Substitutions in a nanobody directed at a C-type lectin domain-containing protein

The target was a C-type lectin domain-containing protein from Percomorphaceae.

Target sequence: MDETLMVILLLSGFCTPCTPFRNDYLFINKNMTWDEAYQYCLMEQKELAQIQSLENNTSMLNTQTAGYTDKAWIGLFENASDWTWVDGETATYFEWGNVQPDNIDTDEYCVTIDNDGRWGFANCSLKKPFVCQDDVDLEKLHEGEGEMTWNDAKTSCTESGWLLATIPDSKVNSDVQSKVNQTEIWIGLSRPKLWHWSEAGENNFTNWQEGQPDNSNGEDSCAAVVLKDGTWTDEPCNATYPFFCYGDRSGMCGIVSLRKAWKVY

Starting nanobody, numbered sequentially along the chain: QVQLVESGGGLVQPGGSLRLSCVDSRSTISIYANNWYRQAPGKERELVAALRKSGRSAYADSVKGRFTISRDNAKNTVYLQMRDLKPEDTAVYYCNLYDILTGEDSPWGQGTQVTVSS

The two are predicted to dock like this:
């Protein structure tokens, strides 16, 4: 192609062809909460940074940040999921007592069974008695020693080669009920917190800093990238940081192409 | 080929309410970002509300607390519920679909006129 013709076409302001899929990151040097940053990106017709690969993460880190090297929000956050048994199965059978799941405090997302066979809710950090279910013989139940938090009870059962009790139907519920002489006994049902990207879809890439996420008790967490090394930490979602948006720049393709053309000259 | 049809506009007094609808017979709206824009005479088209696949929404400051974007997947319809309407809300309102993976907006429809006058 003639260099003179290419220069004339670029100077005339014709847009170069835009690639329809770009992972262009933009650093926004404004201290906002995670939700405020998310809203900002959406109103710019972008997303809070979505990172699907190490290449994406590296591209984000190569963005102009005017020397900022600390934490910035990315589009990853943690919230509660479906009611799930310790064996990974989503629960479909329930024996809720007088309190229904819609009427519980947000910090009461672990499940107990009473001596009447009805289920209640409690903060997972409370120490309670518990019952394990034998991994080989599912009808065999084992009383746990002492009182533990829900997670410690789960671990105690697993270390013994068992599972915190799983109740798939009314028959098993009756079996567990017949073994308990106390109220508020931990069973293996909870609503686990899971990390989600703000744009729905399958994305399993992570780049957590060693020892992260470091699990804040009962608080919602959001992910920040540390620009110094590109690894991620979990942060309280109401903390304020700069952030990255990504995606198409609202049809500014021609402006970007014109700037590139001017740089060449 | 995406063809969005906006409806539900009209003349309303200040403080009134309207509900705009956006429907497309050819695409599944739930797999895209859903947006409402408006364009007043002599002004550029501006984004007023956005709804993502996740169900999260965002609003322009001028309409926050008064407008609500939603969708009904069974009817394949996006809505904009407008309350406490003001004369400055007078504009032609457009919906669109936005493919975040490709960065492409759907073609613009004719829009629906909203007029707020005393």
């Amino acid at each position: 192609m003639d260099e003179t013709l290419m220069v004339i076409l670029l100077l005339s302001g014709f847009c170069t062809p835009c690639t329809p899929f770009r992972n262009d990151y933009l650093f926004i040097n404004k201290n906002m909460t995670w939700d405020e940053a998310y809203q900002y990106c959406l109103m710019e017709q972008k997303e809070l940074a979505q990172i699907q690969s190490l290449e994406n993460n590296t591209s984000m880190l190569n963005t102009q940040t005017a020397g900022y090297t600390d934490k910035a929000w990315i589009g990853l956050f943690e919230n509660a999921s479906d009611w799930t048994w310790v064996d990974g199965e989503t629960a479909t059978y329930f024996e809720w007592g007088n309190v229904q799941p819609d009427n519980i405090d947000t910090d009461e997302y672990c499940v107990t069974i009473d001596n009447d066979g009805r289920w209640g809710f409690a903060n997972c950090s409370l120490k309670k008695p518990f019952v394990c279910q034998d991994d080989v013989d599912l009808e065999k139940l084992h009383e746990g020693e002492g009182e533990m938090t829900w997670n410690d009870a789960k671990t105690s059962c697993t270390e013994s080669g068992w599972l915190l009790a799983t109740i798939p139907d009314s028959k098993v519920n009756s079996d567990v009920q017949s073994k308990v002489n106390q109220t508020e006994i931990w069973i293996g049902l909870s609503r686990p917190k899971l990390w989600h990207w703000s744009e729905a879809g399958e994305n399993n890439f992570t780049n957590w800093q060693e020892g992260q996420p470091d699990n804040s008790n009962g608080e919602d967490s959001c992910a920040a990238v540390v620009l110094k090394d590109g690894t991620w930490t979990d942060e309280p979602c109401n903390a304020t940081y700069p952030f990255f948006c990504y995606g198409d720049r609202s049809g500014m393709c021609g402006i970007v192409s014109l700037r590139k053309a001017w740089k060449v000259y | 080929q995406v063809q969005l049809v906006e409806s539900g506009g009209g003349l309303v007094q200040p403080g009134g309410s309207l509900r705009l609808s956006c429907v497309d017979s050819r695409s599944t709206i739930s797999i895209y970002a859903n947006n409402w824009y408006r364009q007043a005479p002599g002004k550029e088209r501006e984004l007023v509300a956005a709804l993502r696949k996740s169900g999260r929404s965002a609003y322009a400051d001028s309409v926050k607390g008064r407008f609500t974007i939603s969708r009904d997947n069974a009817k394949n319809t996006v809505y904009l519920q407008m309350r406490d309407l003001k004369p400055e809300d007078t504009a032609v309102y457009y919906c669109n679909l936005y493919d975040i993976l490709t960065g492409e907006d759907s073609p613009w429809g004719q829009g629906t006129q909203v007029t707020v006058s005393s």

All structures and binding outcomes were computed, and none has been tested by experiment.

(1) Modelling suggested that R26Q+Y98R tightened binding relative to the starting nanobody. Binder position 26, in CDR1, made no persistent contact as either residue. In CDR3, Tyr98 had only grazed target Gln45 and Asp248, whereas the flexible Arg98 lay against Gln45. Binder Arg52 also lost its packing with target Glu47. Neither substitution could be credited alone, and the pair became the reference.

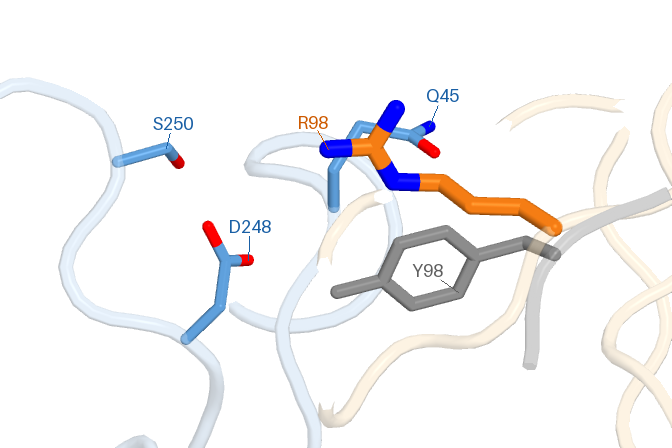
Y98R beside target Gln45, Asp248 and Ser250, with the old side chain in gray, the new one in orange and target residues in blue. These views use one predicted model apiece and draw its polar contacts as dashes; some don't hold up in repeat predictions, and the text doesn't count them.

(2) A33L was predicted to underperform the reference by a wide margin. Ala33, in CDR1, had made no lasting contact, and the leucine variant could not be placed reliably on the target. The contacts did not explain the loss in this background, and alanine was retained.

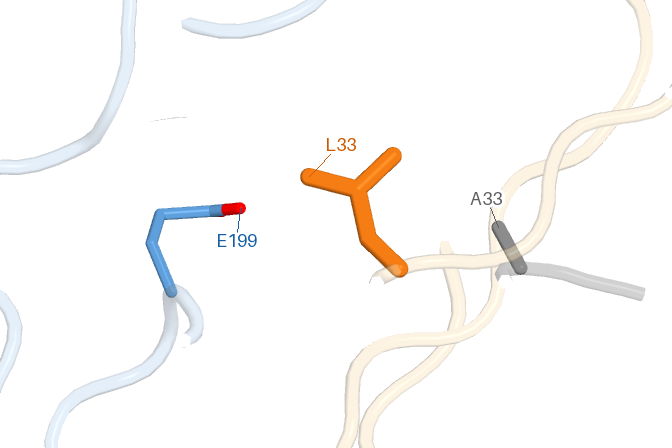
A33L with target Glu199.

(3) With R52S, the binder was expected to engage the target more readily. Arg52, in CDR2, had rested on target Leu42 and Glu199, forming a salt bridge with Glu199 and a hydrogen bond to the Lys46 backbone. Ser52 kept the Leu42 contact and hydrogen-bonded to target Tyr38 and Glu199. The pose shifted, binder Lys53 gained a salt bridge to target Glu47, and the backbone of binder Ser54 bonded to Glu199. A short polar side chain probably let the loop seat more favorably, and this design became the reference.

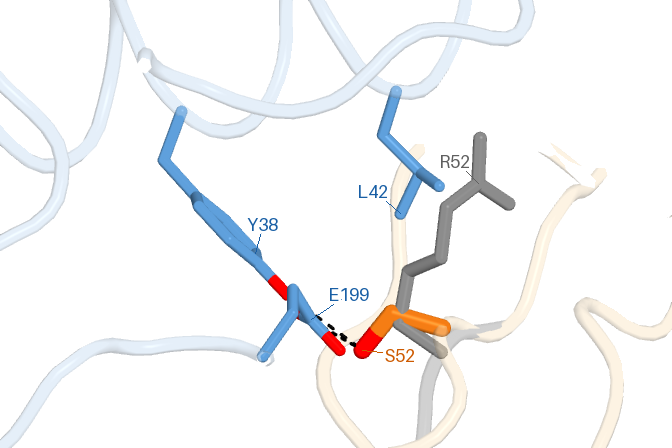
R52S with target Tyr38, Leu42 and Glu199, the old binder laid onto the new pose.

(4) The complex carrying the reversion R98Y was computed to be about as tight as the reference. Tyrosine preserved the packing against target Gln45 but not arginine's hydrogen bond to it. Binder Leu47 and Ile100 also lost contact with Gln45, and Ile100 with target Lys46. Arginine thus appeared dispensable in this background, although the reference kept it.

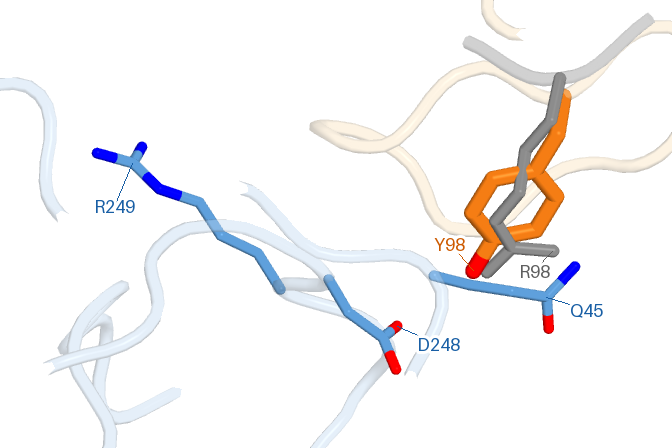
R98Y with target Gln45, Asp248 and Arg249.

(5) K53R+I100T seemed to leave predicted affinity intact. Arg53 maintained the salt bridge to target Glu47 and added packing and a backbone hydrogen bond with Glu199, against which binder Ser54 now also rested. In CDR3, Thr100 gave up isoleucine's contacts with target Gln45 and Lys46, but hydrogen-bonded to Glu47 and kept the main-chain bond to Asp248. Binder Leu47 lost its Gln45 contact. Gains and losses may have cancelled, and neither substitution was adopted.

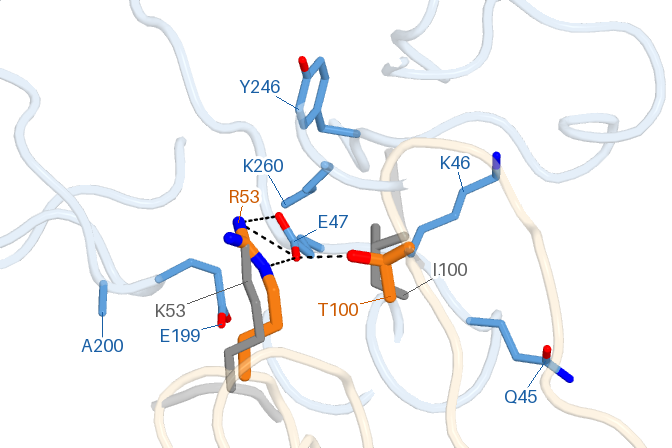
K53R+I100T with target residues including Gln45, Lys46, Glu47 and Glu199.

(6) The model indicated that S52A+S106G loosened binding greatly, leaving no dependable pose. Alanine removed the hydroxyl through which binder Ser52 had bonded to target Tyr38 and Glu199, while Ser106, in CDR3, had merely brushed target Lys260. The lost hydrogen bonds were a plausible cause, but added loop flexibility from glycine could not be excluded. Both serines were kept.

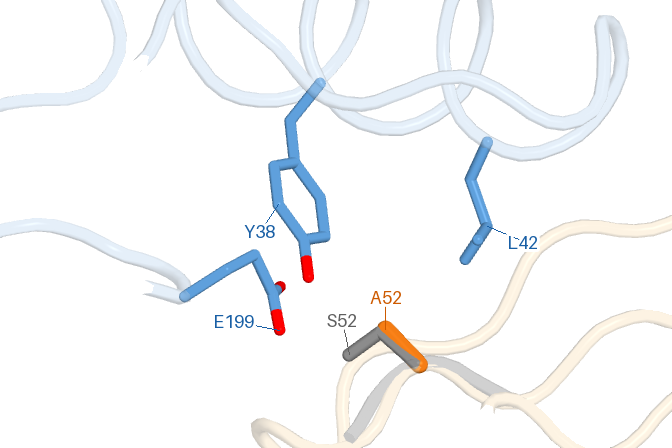
S52A with target Tyr38, Leu42 and Glu199, the variant laid onto the earlier design's pose.

(7) A50R+S57A fell far short of the reference in the predictions and gave no credible binding geometry. In CDR2, Ala50 had sat against target Leu42, whereas Ser57 had only skimmed Gln39 and Leu42. A long, charged arginine may have been difficult to accommodate at that nonpolar contact, although its effect was not isolated. The pair was discarded.

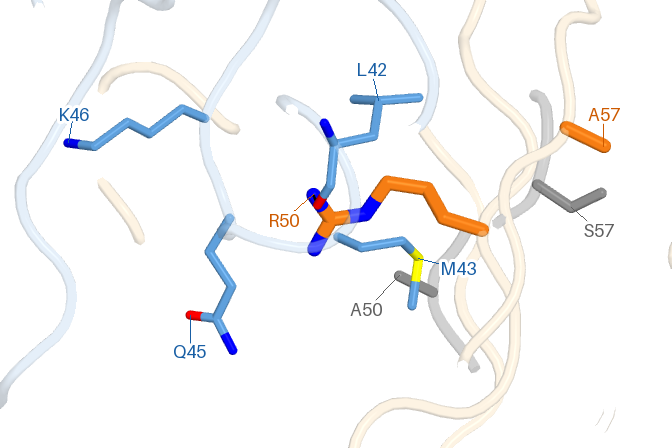
A50R+S57A with target Leu42, Met43, Gln45 and Lys46.

(8) Bearing G103L, the binder was expected to associate much less readily, and its placement became uncertain. Gly103, in CDR3, had made only marginal contact with target Asp248. Leucine may have crowded this acidic residue or disfavored a loop conformation accessible to glycine. The reference was unchanged.

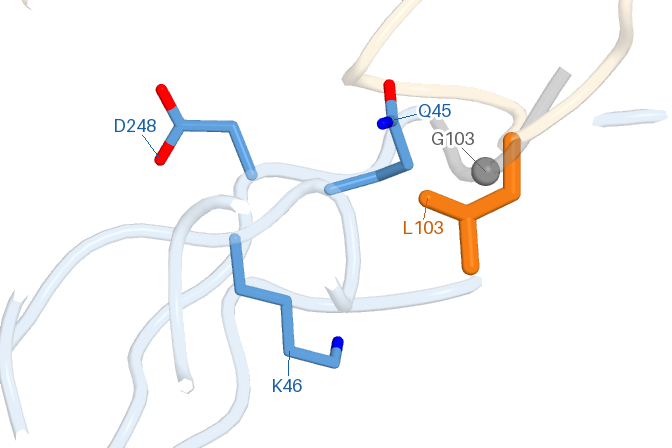
G103L with target Gln45, Lys46 and Asp248.

(9) When A33L was tried again, the modelled complex was tighter than the reference. Where alanine had made no stable contact, Leu33 nestled against target Leu42 and Gln45; the pose shifted and binder Ile100 lost its Gln45 contact. This design differed from design 2 only in having serine instead of arginine at position 52. Since positions 33 and 52 could both reach Leu42, the smaller serine probably made room for leucine's hydrophobic contact. Leu33 was carried into the new reference.

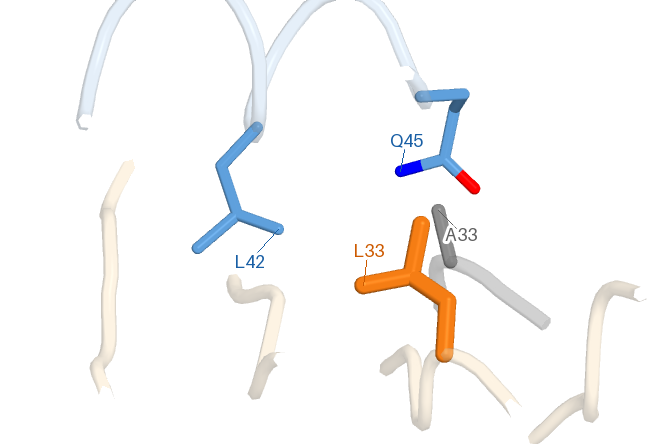
A33L with target Leu42 and Gln45.

(10) S57E+A58M appeared to diminish predicted affinity sharply, and no trustworthy pose emerged. In CDR2, Ala58 had fitted against target Gln39, Leu42 and Met43, with Ser57 at the edge of that patch. Methionine may have been too large for the site, or glutamate may have brought an unfavorable charge beside it. The two effects could not be separated, and neither substitution was kept.

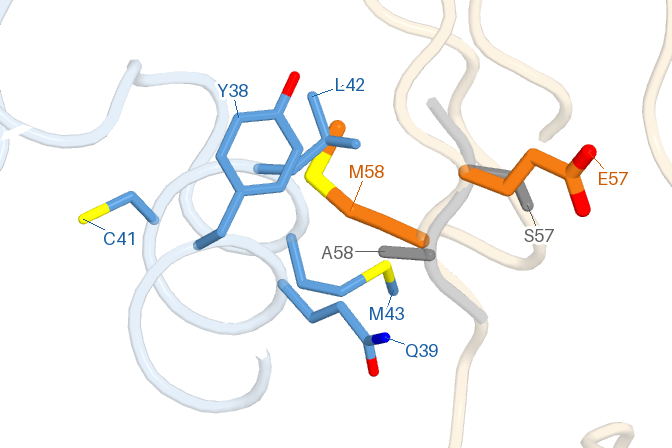
S57E+A58M with target Tyr38, Gln39, Leu42 and Met43, the variant laid onto the earlier design's pose.

(11) Modelling suggested that I100S did not appreciably change binding. Serine lost isoleucine's contact with target Lys46, but stayed against Glu47, added a hydrogen bond to it and preserved the main-chain bond to Asp248. Binder Ser52 gained packing with target Tyr38. Together with the threonine result, this implied that the backbone mattered more here than side-chain bulk. Ile100 remained.

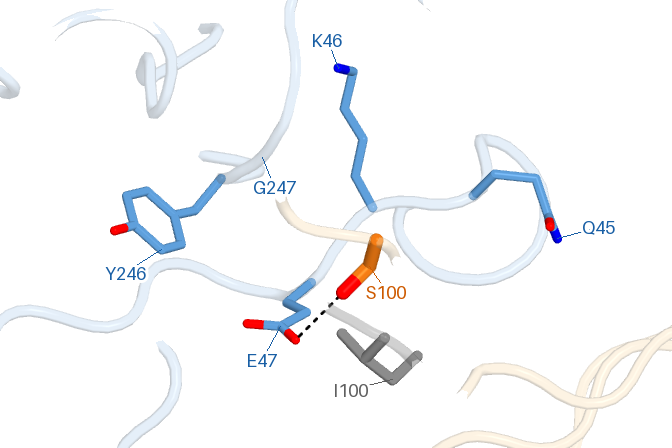
I100S with target Gln45, Lys46, Glu47, Tyr246 and Gly247.

(12) R98N was computed to perform like the reference. The shorter asparagine scarcely reached target Gln45, against which arginine had rested, and binder Leu47 lost its Gln45 contact too. As with tyrosine, neither the charge nor the reach of arginine seemed essential. The substitution was not adopted.

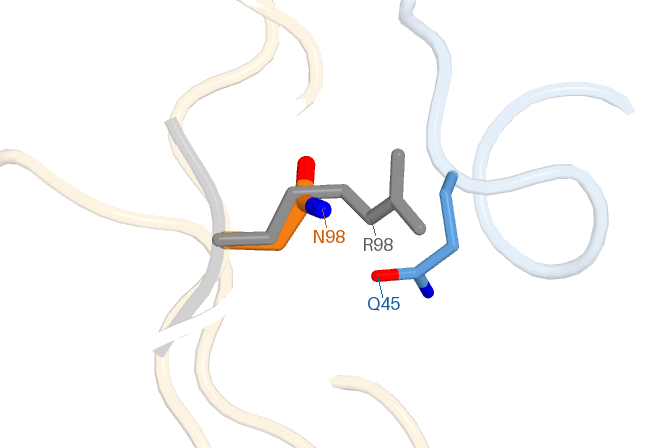
R98N with target Gln45.

(13) With Y59F, the binder was predicted to engage the target as before. Both aromatic residues at this CDR2 position made only glancing contact with target Met43, suggesting that the hydroxyl contributed little. Tyr59 was retained.

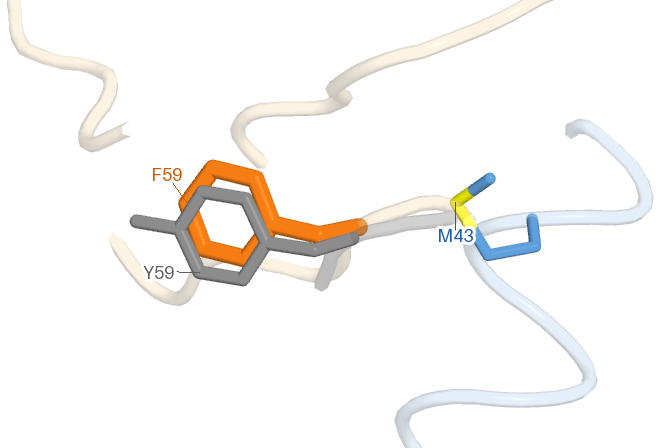
Y59F with target Met43.

(14) The D105I complex was modelled to be about as tight as the reference. Asp105, in CDR3, had no persistent partner, and isoleucine just reached target Leu258. So faint a hydrophobic contact was presumably insufficient to matter, and the reference stood.

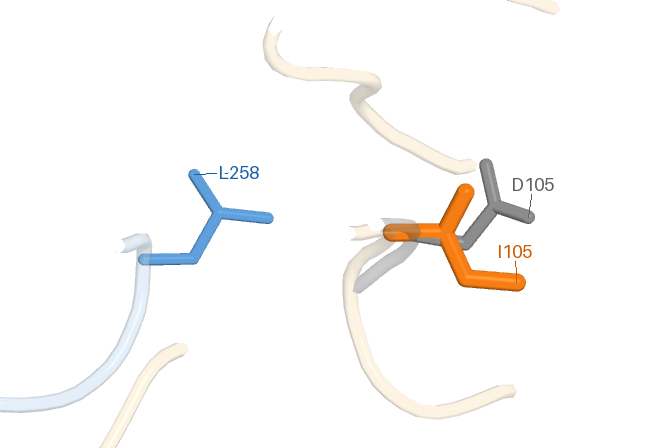
D105I with target Leu258, the old binder laid onto the new pose.

(15) P107A seemed to preserve the computed affinity. Neither residue at this CDR3 position contacted the target consistently, and the rigidity of proline was apparently not required. The substitution was not carried forward.

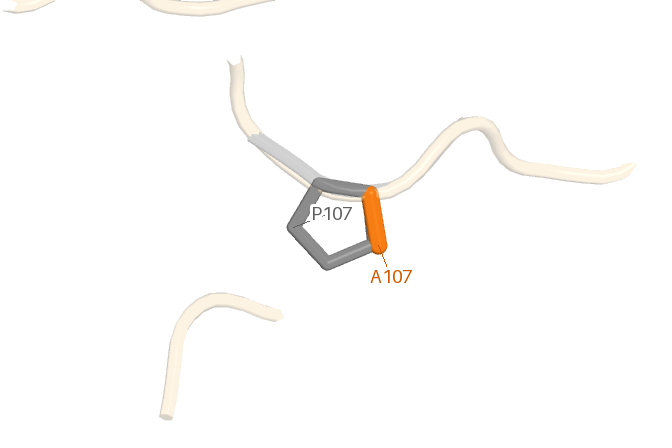
P107A, the old binder laid onto the new pose, with no target residue close enough to be drawn.

(16) The model indicated that L33Q+K53L weakened binding severely, with no well-defined pose. Glutamine put a polar amide where Leu33 had met target Leu42 and Gln45, while leucine removed the charge that had paired Lys53 with target Glu47. Either loss could have been responsible, and the reference was retained.

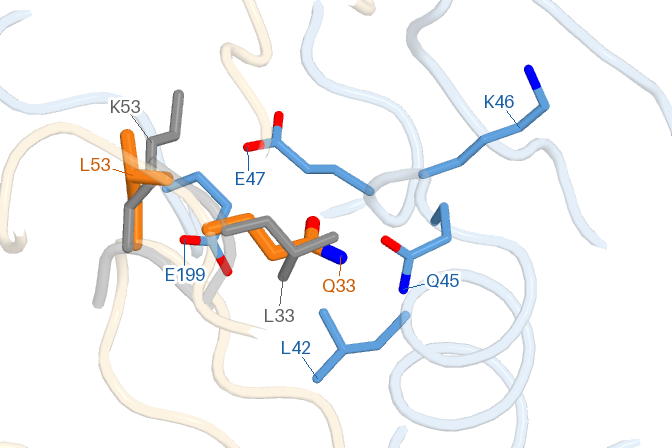
L33Q+K53L with target Leu42, Gln45, Glu47 and Glu199, the variant laid onto the earlier design's pose.

The best design overall was design 9, which carried R26Q+A33L+R52S+Y98R. It was predicted to bind far better than the starting nanobody, with moderate confidence in the modelled interface.

Final sequence: QVQLVESGGGLVQPGGSLRLSCVDSQSTISIYLNNWYRQAPGKERELVAALSKSGRSAYADSVKGRFTISRDNAKNTVYLQMRDLKPEDTAVYYCNLRDILTGEDSPWGQGTQVTVSS

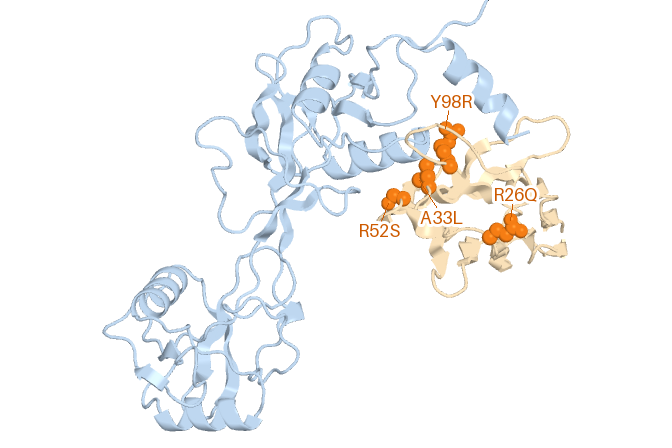
The final complex, with the target in pale blue, the binder in pale orange and side chains that differ from the start as orange spheres.

The predictions favored a close, largely nonpolar fit to the target's helical surface around Leu42 and Met43, supplied by binder Leu33, Ala50, Ala58 and framework Leu47. Leucine at position 33 was favored with serine at 52, but strongly disfavored with arginine there. Beside this patch, the models favored small hydroxyl-bearing residues: binder Ser52 and Ser54 both hydrogen-bonded to target Tyr38 and Glu199. A positive side chain at binder position 53, lysine or arginine, complemented target Glu47.

Supporting contacts, not tested individually, ran from binder Asn35 to target Gln45, from Arg56 to Trp34 and Tyr38, and from Leu101 to Tyr246. Binder position 100 kept its main-chain bond to target Asp248 with isoleucine, threonine or serine, and positions 59, 98, 105 and 107 tolerated the substitutions tried. The predictions argued against replacing binder Gly103 with leucine. Less conclusively, because these changes came in pairs, they also argued against enlarging Ala50 or Ala58, removing the Ser52 hydroxyl or the charge at 53, and making Leu33 polar.